Researcher: The target is a DUF6455 domain-containing protein from Rhodobacterales: MHSLGNPIKHFWLVQDMARSTGVDLAQARRDGRLSPEDWSAMVTRCRGCQWTEGCEHWLDANKQGADAEVPPGCANRAVFDRLRETV

The starting nanobody, numbered sequentially along its chain, is: QVKLEESGGGSVQAGGSLRLSCAASGHISSDSDMGWFRQVPGKEREGVARILSGDDDIWYADSVRDRFTISQDNAKNTVYLQMNSLKLEDTAIYYCTLLQLILGEELKFEFVWGQGTQVTVSS

This is the structural model for those sequences.
């Protein structure tokens, strides 16, 4: 079992994925749609992701947008899809 | 607890250069990064550059790649942003940032903002 990825790096990967897919994590938190436990789980799930290099390349290609579909390789896809639908 | 002290902003003509500095004081975790965001009035803050402590992993926004260089002096807990070939659209308030993991059983992050320094690029 590999160790989890760097927590700071994956913090930003989650934030960048949210931005590129139109998910406002800060608003979701204020609205009670994302608990502290949910947030911690998102980062931990991302840290265990086997698709990190692909994620980085996808994010680089999509950095100018704010409404891209969540890529199927993202470990947090279900959470991002849920947050996008309830905004 | 953690405080950020920014310097180096000001006015410059297009094509010119400026160098921003930001010194952090207080307890800084080995799991941290420092970086810069900027904000044009009426728009959301956007990330400009950040550098991961200890790993020297660097990220740049596409709009500044090859023109801006971020660097750090870990002994002084200081980050620098060298801004070259400045354009009118680089005019913004630049905020130093620090993100760090707070020790504990759950992942907790502290995200600290500086007060901001104005950069104005004129033609």
């Amino acid at each position: 079992m590999h160790s989890l990825g760097n927590p700071i790096k994956h913090f930003w990967l989650v934030q960048d994925m949210a931005r590129s897919t139109g998910v406002d994590l800060a608003q979701a938190r204020r609205d009670g749609r994302l608990s502290p436990e949910d947030w911690s789980a998102m980062v931990t799930r991302c840290r265990g992701c086997q698709w990190t290099e692909g994620c980085e390349h996808w994010l680089d290609a999509n950095k100018q947008g704010a409404d891209a579909e969540v890529p199927p390789g993202c470990a947090n896809r279900a959470v991002f899809d849920r947050l996008r639908e309830t905004v | 607890q953690v405080k950020l002290e920014e310097s180096g902003g000001g006015s410059v003509q297009a094509g010119g250069s400026l160098r921003l500095s930001c010194a952090a004081s207080g307890h800084i975790s080995s799991d941290s990064d420092m970086g810069w965001f900027r904000q044009v009035p009426g728009k959301e803050r956007e990330g400009v550059a950040r550098i991961l402590s200890g790993d020297d992993d660097i990220w740049y926004a596409d709009s500044v790649r090859d023109r801006f260089t971020i660097s750090q002096d870990n002994a002084k807990n200081t980050v620098y942003l060298q801004m070259n070939s400045l354009k009118l659209e680089d005019t913004a308030i630049y905020y130093c940032t620090l993100l760090q993991l707070i020790l504990g059983e759950e992942l907790k992050f502290e995200f600290v903002w500086g007060q901001g320094t104005q950069v104005t690029v004129s033609s």

How does it sit?

Modeller: Every structure and binding effect here is computed, not measured. The binder's CDR3 lays L99, L101, F109 and F111 across a hydrophobic helical patch formed by target P7, I8, F11 and W12, while L107 reaches target V43 and T44. Binder D33, F37 and R50 also meet W12, and R50 forms a salt bridge with target D16. Framework D62 and R65 pair with target K63 and D60, respectively.

Researcher: How does D33S/L103D affect affinity?

Modeller: Predicted affinity increases, making this candidate the current lead. In CDR1, serine keeps the hydrogen bond to target W12 but stops touching I8, and binder L52 gains target K9. Removing a charge beside hydrophobic residues may help, though L103D, with no steady contact, could also contribute.

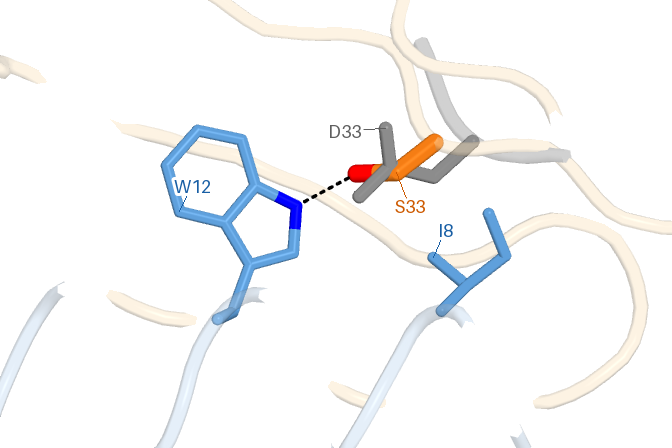
D33S beside target I8 and W12, with the old side chain gray, the new one orange and target residues blue. The close-ups each come from a single predicted structure, whose polar contacts are dashed; only those that persist from model to model count as bonds in the text.

Researcher: Does S32M/S33N/L99I bind more or less avidly than the current lead?

Modeller: Far less avidly, by prediction. N33 touches target I8 but loses the W12 hydrogen bond. I99 keeps only target F11, suggesting that branching near the backbone spoils leucine's fit against I8 and W12. Position 32 only grazes the target either way.

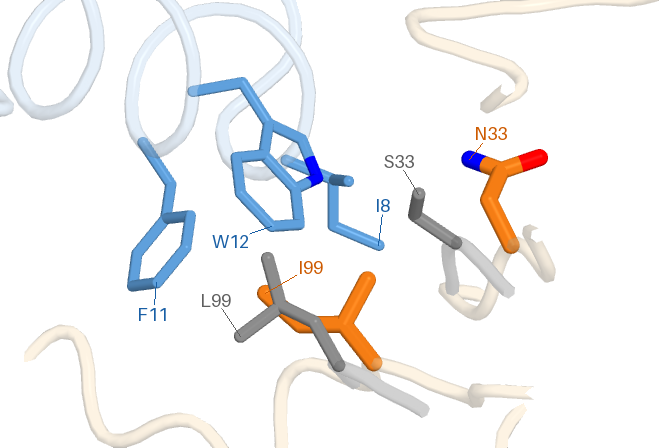
L99I and S33N beside target I8, F11 and W12.

Researcher: What happens to binding with D31K/F109Y?

Modeller: It is predicted to stay about level, so the lead stands. Tyrosine preserves the ring's contacts with target P7, I8 and F11 and adds a hydrogen bond to P7's backbone, without evident benefit. The charge reversal at binder position 31 only brushes target N6 and I8.

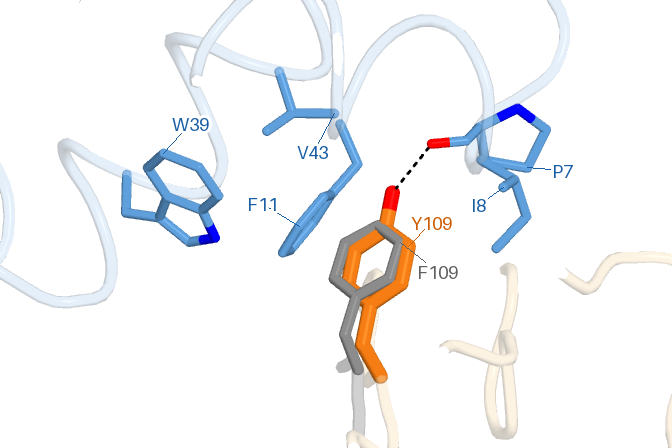
F109Y among target P7, I8, F11, W39 and V43.

Researcher: Is D31G/L101P/E106Q/L107D harmful or helpful?

Modeller: Very harmful, the predictions suggest. D107 gains a hydrogen bond to target T44 and a salt bridge with R47, but placing a charge against V43 may be costly. P101 shifts from target P7 to I8, and binder Y60 loses its backbone hydrogen bond to target K63. G31 and Q106 remain peripheral.

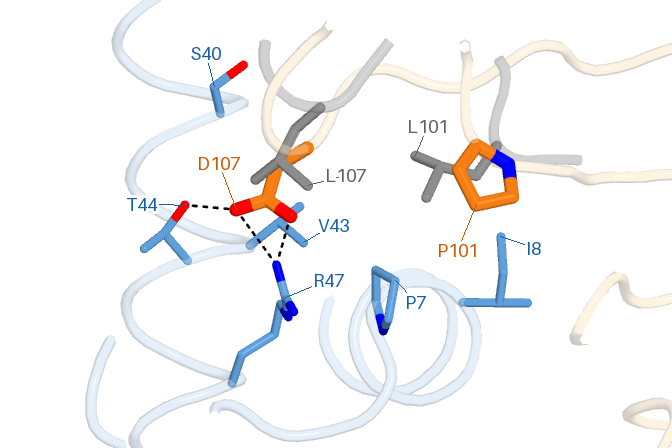
L107D and L101P with target P7, I8, V43, T44 and R47.

Researcher: Where does S32Y/G54I/I58T/E106R belong: stronger binder, weaker binder or no change?

Modeller: Stronger, as modelled, and all these edits carry forward. I54 in CDR2 now rests on target N6, R106 makes a backbone hydrogen bond to target S40, and binder D31 gains a hydrogen bond to N6, although L52 leaves target I8. Y32 and T58 add no firm contact. No single edit can take the credit.

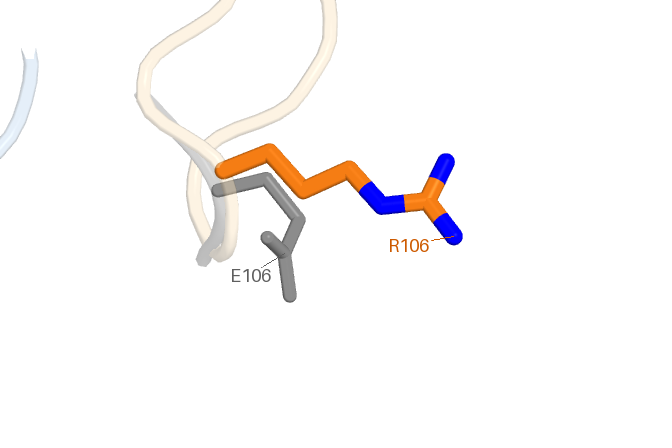
E106R, with no target residue close enough to be drawn.

Researcher: L52F/L99M/F109W/F111P would impair recognition. True?

Modeller: True, predicted recognition is impaired. F52 and W109 spread over more of the target, and M99 keeps leucine's partners. However, P111 trades target W12 for F11, and binder L107 loses target S40 and V43. The bulky tryptophan now lies on those residues, so it may displace a useful neighbour.

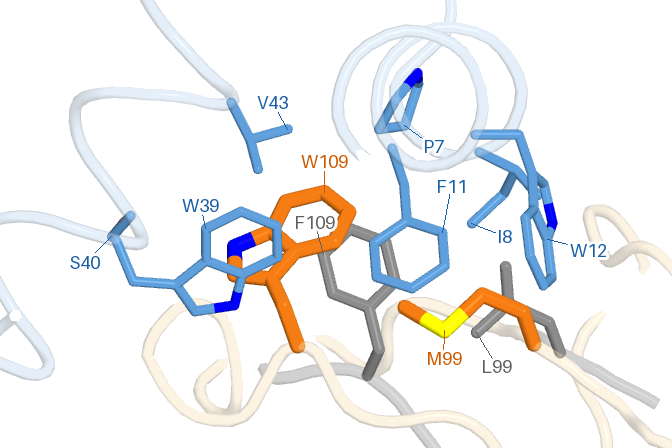
F109W and L99M with target F11, W12, W39, S40 and V43.

Researcher: What is the effect of R50M/L99F on affinity?

Modeller: Predicted affinity drops sharply, and no reliable binding arrangement emerges. Methionine cannot supply R50's salt bridge to target D16, and phenylalanine may fit poorly between target I8, F11 and W12. Both are inferences from the lead's contacts.

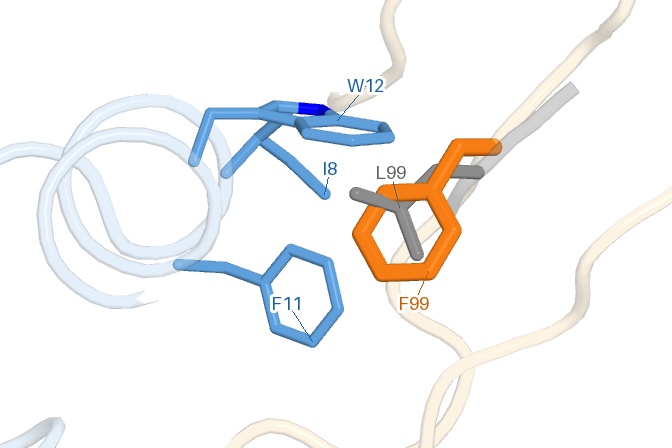
L99F beside target I8, F11 and W12.

Researcher: Is S33R/L99H more or less avid than the current lead?

Modeller: It is expected to be much less avid, and its placement is uncertain. A long, charged side chain replaces the small serine at target W12, while a polar ring replaces leucine on the hydrophobic patch. Either could disturb the fit.

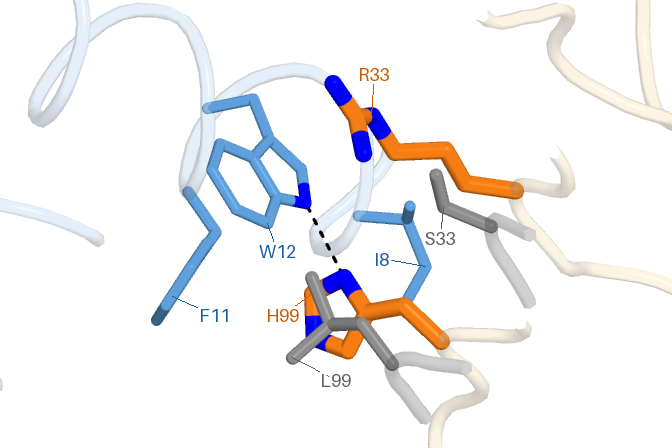
L99H and S33R near target I8, F11 and W12.

Researcher: What becomes of binding with R50A/L107Y?

Modeller: It probably deteriorates severely, with no dependable complex predicted. Alanine has neither the reach to cover target W12 nor the charge to pair with D16. Tyrosine may also be too large for leucine's place on target S40 and V43.

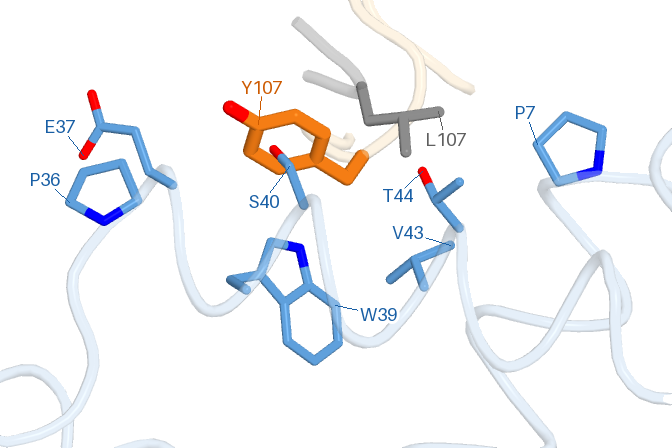
L107Y, with the variant laid onto the earlier design's pose, near target W39, S40, V43 and T44.

Researcher: Does D56G/G104E/F111M help or harm?

Modeller: It apparently helps predicted binding and becomes the current lead. Flexible methionine keeps the contact with target W12, and binder F109 extends to target V43. Positions 56 and 104 have no lasting contact before or after, so the contacts explain the gain only partly.

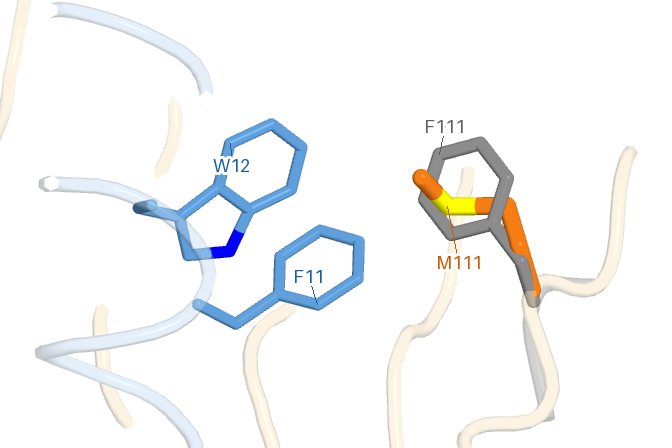
F111M beside target F11 and W12.

Researcher: Would you class S33R/L52R as stronger, weaker or unchanged?

Modeller: Much weaker, by prediction. Both arginines lie against target W12, and R33 forms a salt bridge with D16. But serine's hydrogen bond to W12 disappears, as do those from binder D31 to target N6 and binder Y60 to target K63. Gathering arginines near binder R50 may unsettle the interface.

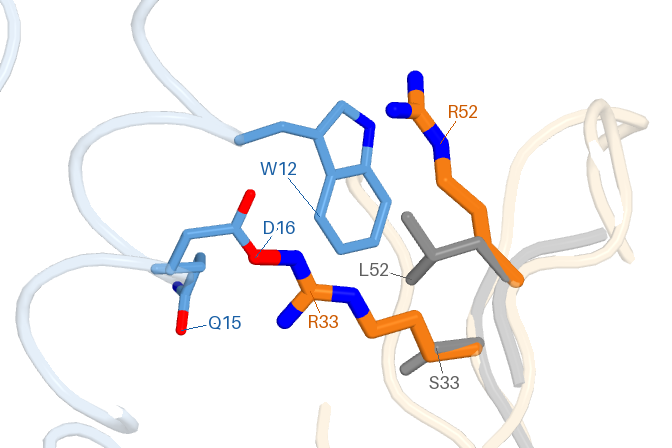
S33R and L52R near target W12, Q15 and D16, with the old binder laid onto the new pose.

Researcher: Is it true that Y32N/L99F/L107Q would impair recognition?

Modeller: Yes, heavily in the prediction. F99 keeps leucine's partners, yet binder F37 loses target W12, and framework contacts with target K63 loosen. Q107 exchanges packing on target S40 and V43 for a hydrogen bond to T44, perhaps a poor trade. N32 stays marginal.

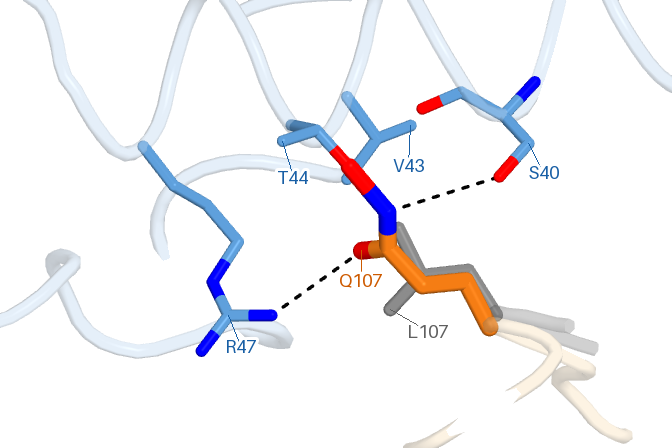
L107Q near target S40, V43, T44 and R47.

Researcher: How does affinity respond to Y32M/S33F/L101Y?

Modeller: Computed affinity falls steeply, leaving no trustworthy structure to inspect. Phenylalanine cannot make serine's hydrogen bond to target W12, and tyrosine adds bulk where L101 rests on target P7. Position 32 had little contact to lose.

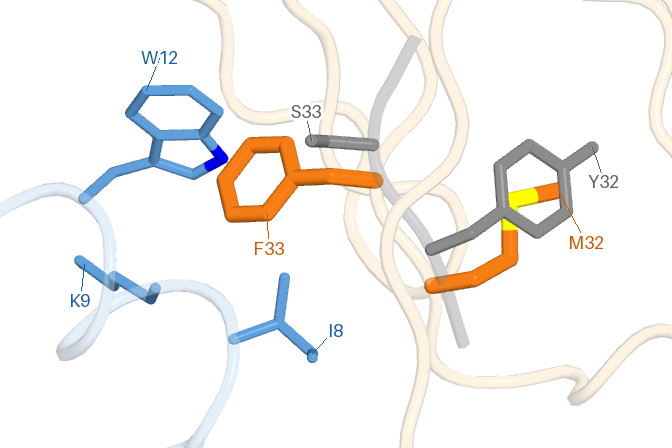
S33F and Y32M near target I8, K9 and W12.

Researcher: Does L107N/F109L hold the target more or less avidly?

Modeller: Far less avidly, as modelled. N107 hydrogen-bonds to target T44 and R47 but gives up S40 and V43. The smaller L109 keeps target I8 and F11 while losing P7 and V43. The new polar contacts seem unable to replace that hydrophobic coverage.

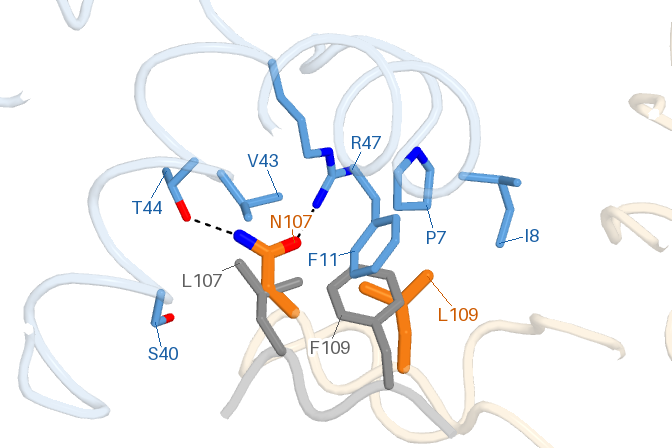
L107N and F109L with target P7, I8, F11, V43, T44 and R47.

Researcher: And how does binding fare with Y32M/R50K?

Modeller: It is predicted to deteriorate greatly. Lysine still lies on target W12 and pairs with D16, and M32 skims target I8 as tyrosine did, so the contacts do not explain this. Arginine's flat guanidinium group may suit tryptophan better, but Y32M could also matter.

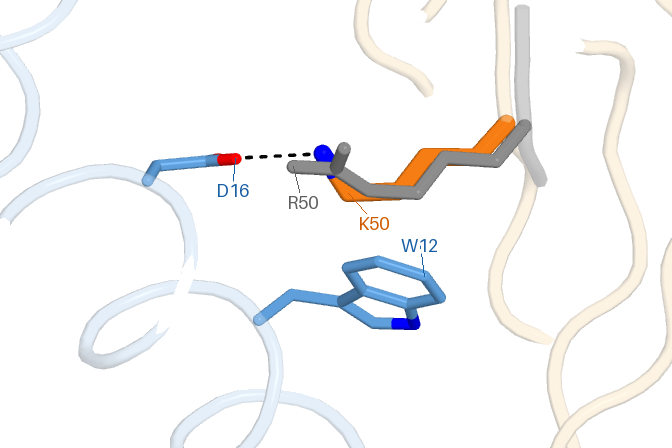
R50K beside target W12 and D16.

Researcher: Is I54V/L99T/F109H helpful or harmful?

Modeller: Harmful, according to the prediction. T99 and H109 both retreat to target F11, leaving behind contacts with P7, I8, W12 and V43. Smaller, more polar side chains probably cover this patch poorly. V54, like the isoleucine it replaces, only brushes target N6.

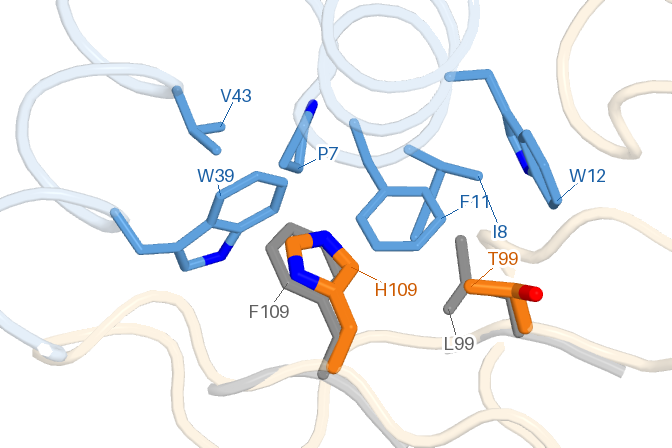
F109H and L99T with target P7, I8, F11, W12 and V43.

Researcher: Which bin takes D31N/R50I/L99I/L107N: stronger, weaker or no change?

Modeller: Weaker, by a wide predicted margin. N31 keeps the hydrogen bond to target N6, and N107 adds hydrogen bonds to target W39, S40 and T44 while still touching V43. However, I50 loses the salt bridge to target D16 and I99 loses target I8, which may outweigh those gains.

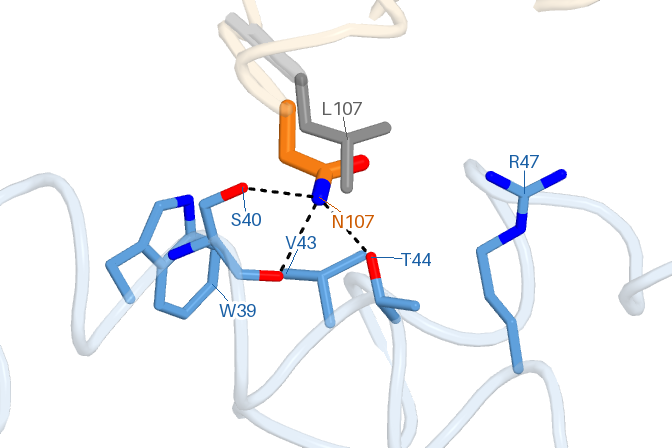
L107N among target W39, S40, V43, T44 and R47.

Researcher: Which design is best overall?

Modeller: The one combining D33S/L103D, S32Y/G54I/I58T/E106R and D56G/G104E/F111M. Its predicted binding is far better than the starting design's, with moderate confidence in the interface.

Its sequence is: QVKLEESGGGSVQAGGSLRLSCAASGHISSDYSMGWFRQVPGKEREGVARILSIDGDTWYADSVRDRFTISQDNAKNTVYLQMNSLKLEDTAIYYCTLLQLIDEERLKFEMVWGQGTQVTVSS

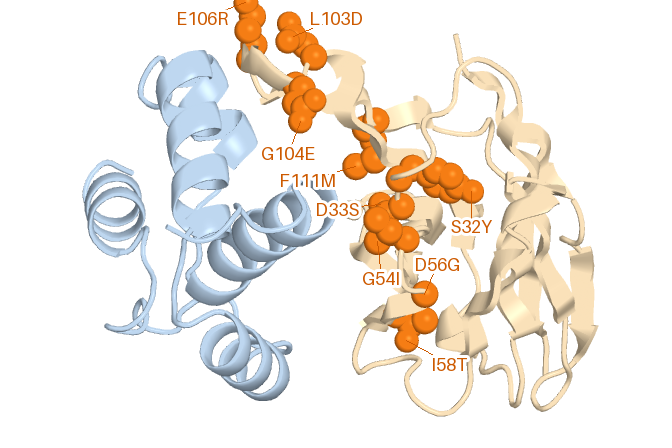
The final complex, with the target pale blue, the binder pale orange and side chains that differ from the start as orange spheres.

Researcher: What does this target want from a binder?

Modeller: The predictions favor well-fitted hydrophobic coverage of target P7, I8, F11, W12 and V43. That means leucines at binder positions 99, 101 and 107, phenylalanine or perhaps tyrosine at 109, and a nonpolar residue such as methionine at 111. Around target W12, they favor a small hydrogen-bonding serine at binder position 33 and an arginine at 50 that also pairs with target D16. The framework contacts with target D60 and K63 appear worth preserving.

They disfavor bulk at binder position 33, polar replacements at 107, and replacing R50 or L99, even with similar residues. Edits always came in groups, so each preference is an inference, but extra hydrogen bonds and salt bridges repeatedly fail to rescue predicted binding when the existing fit is disturbed.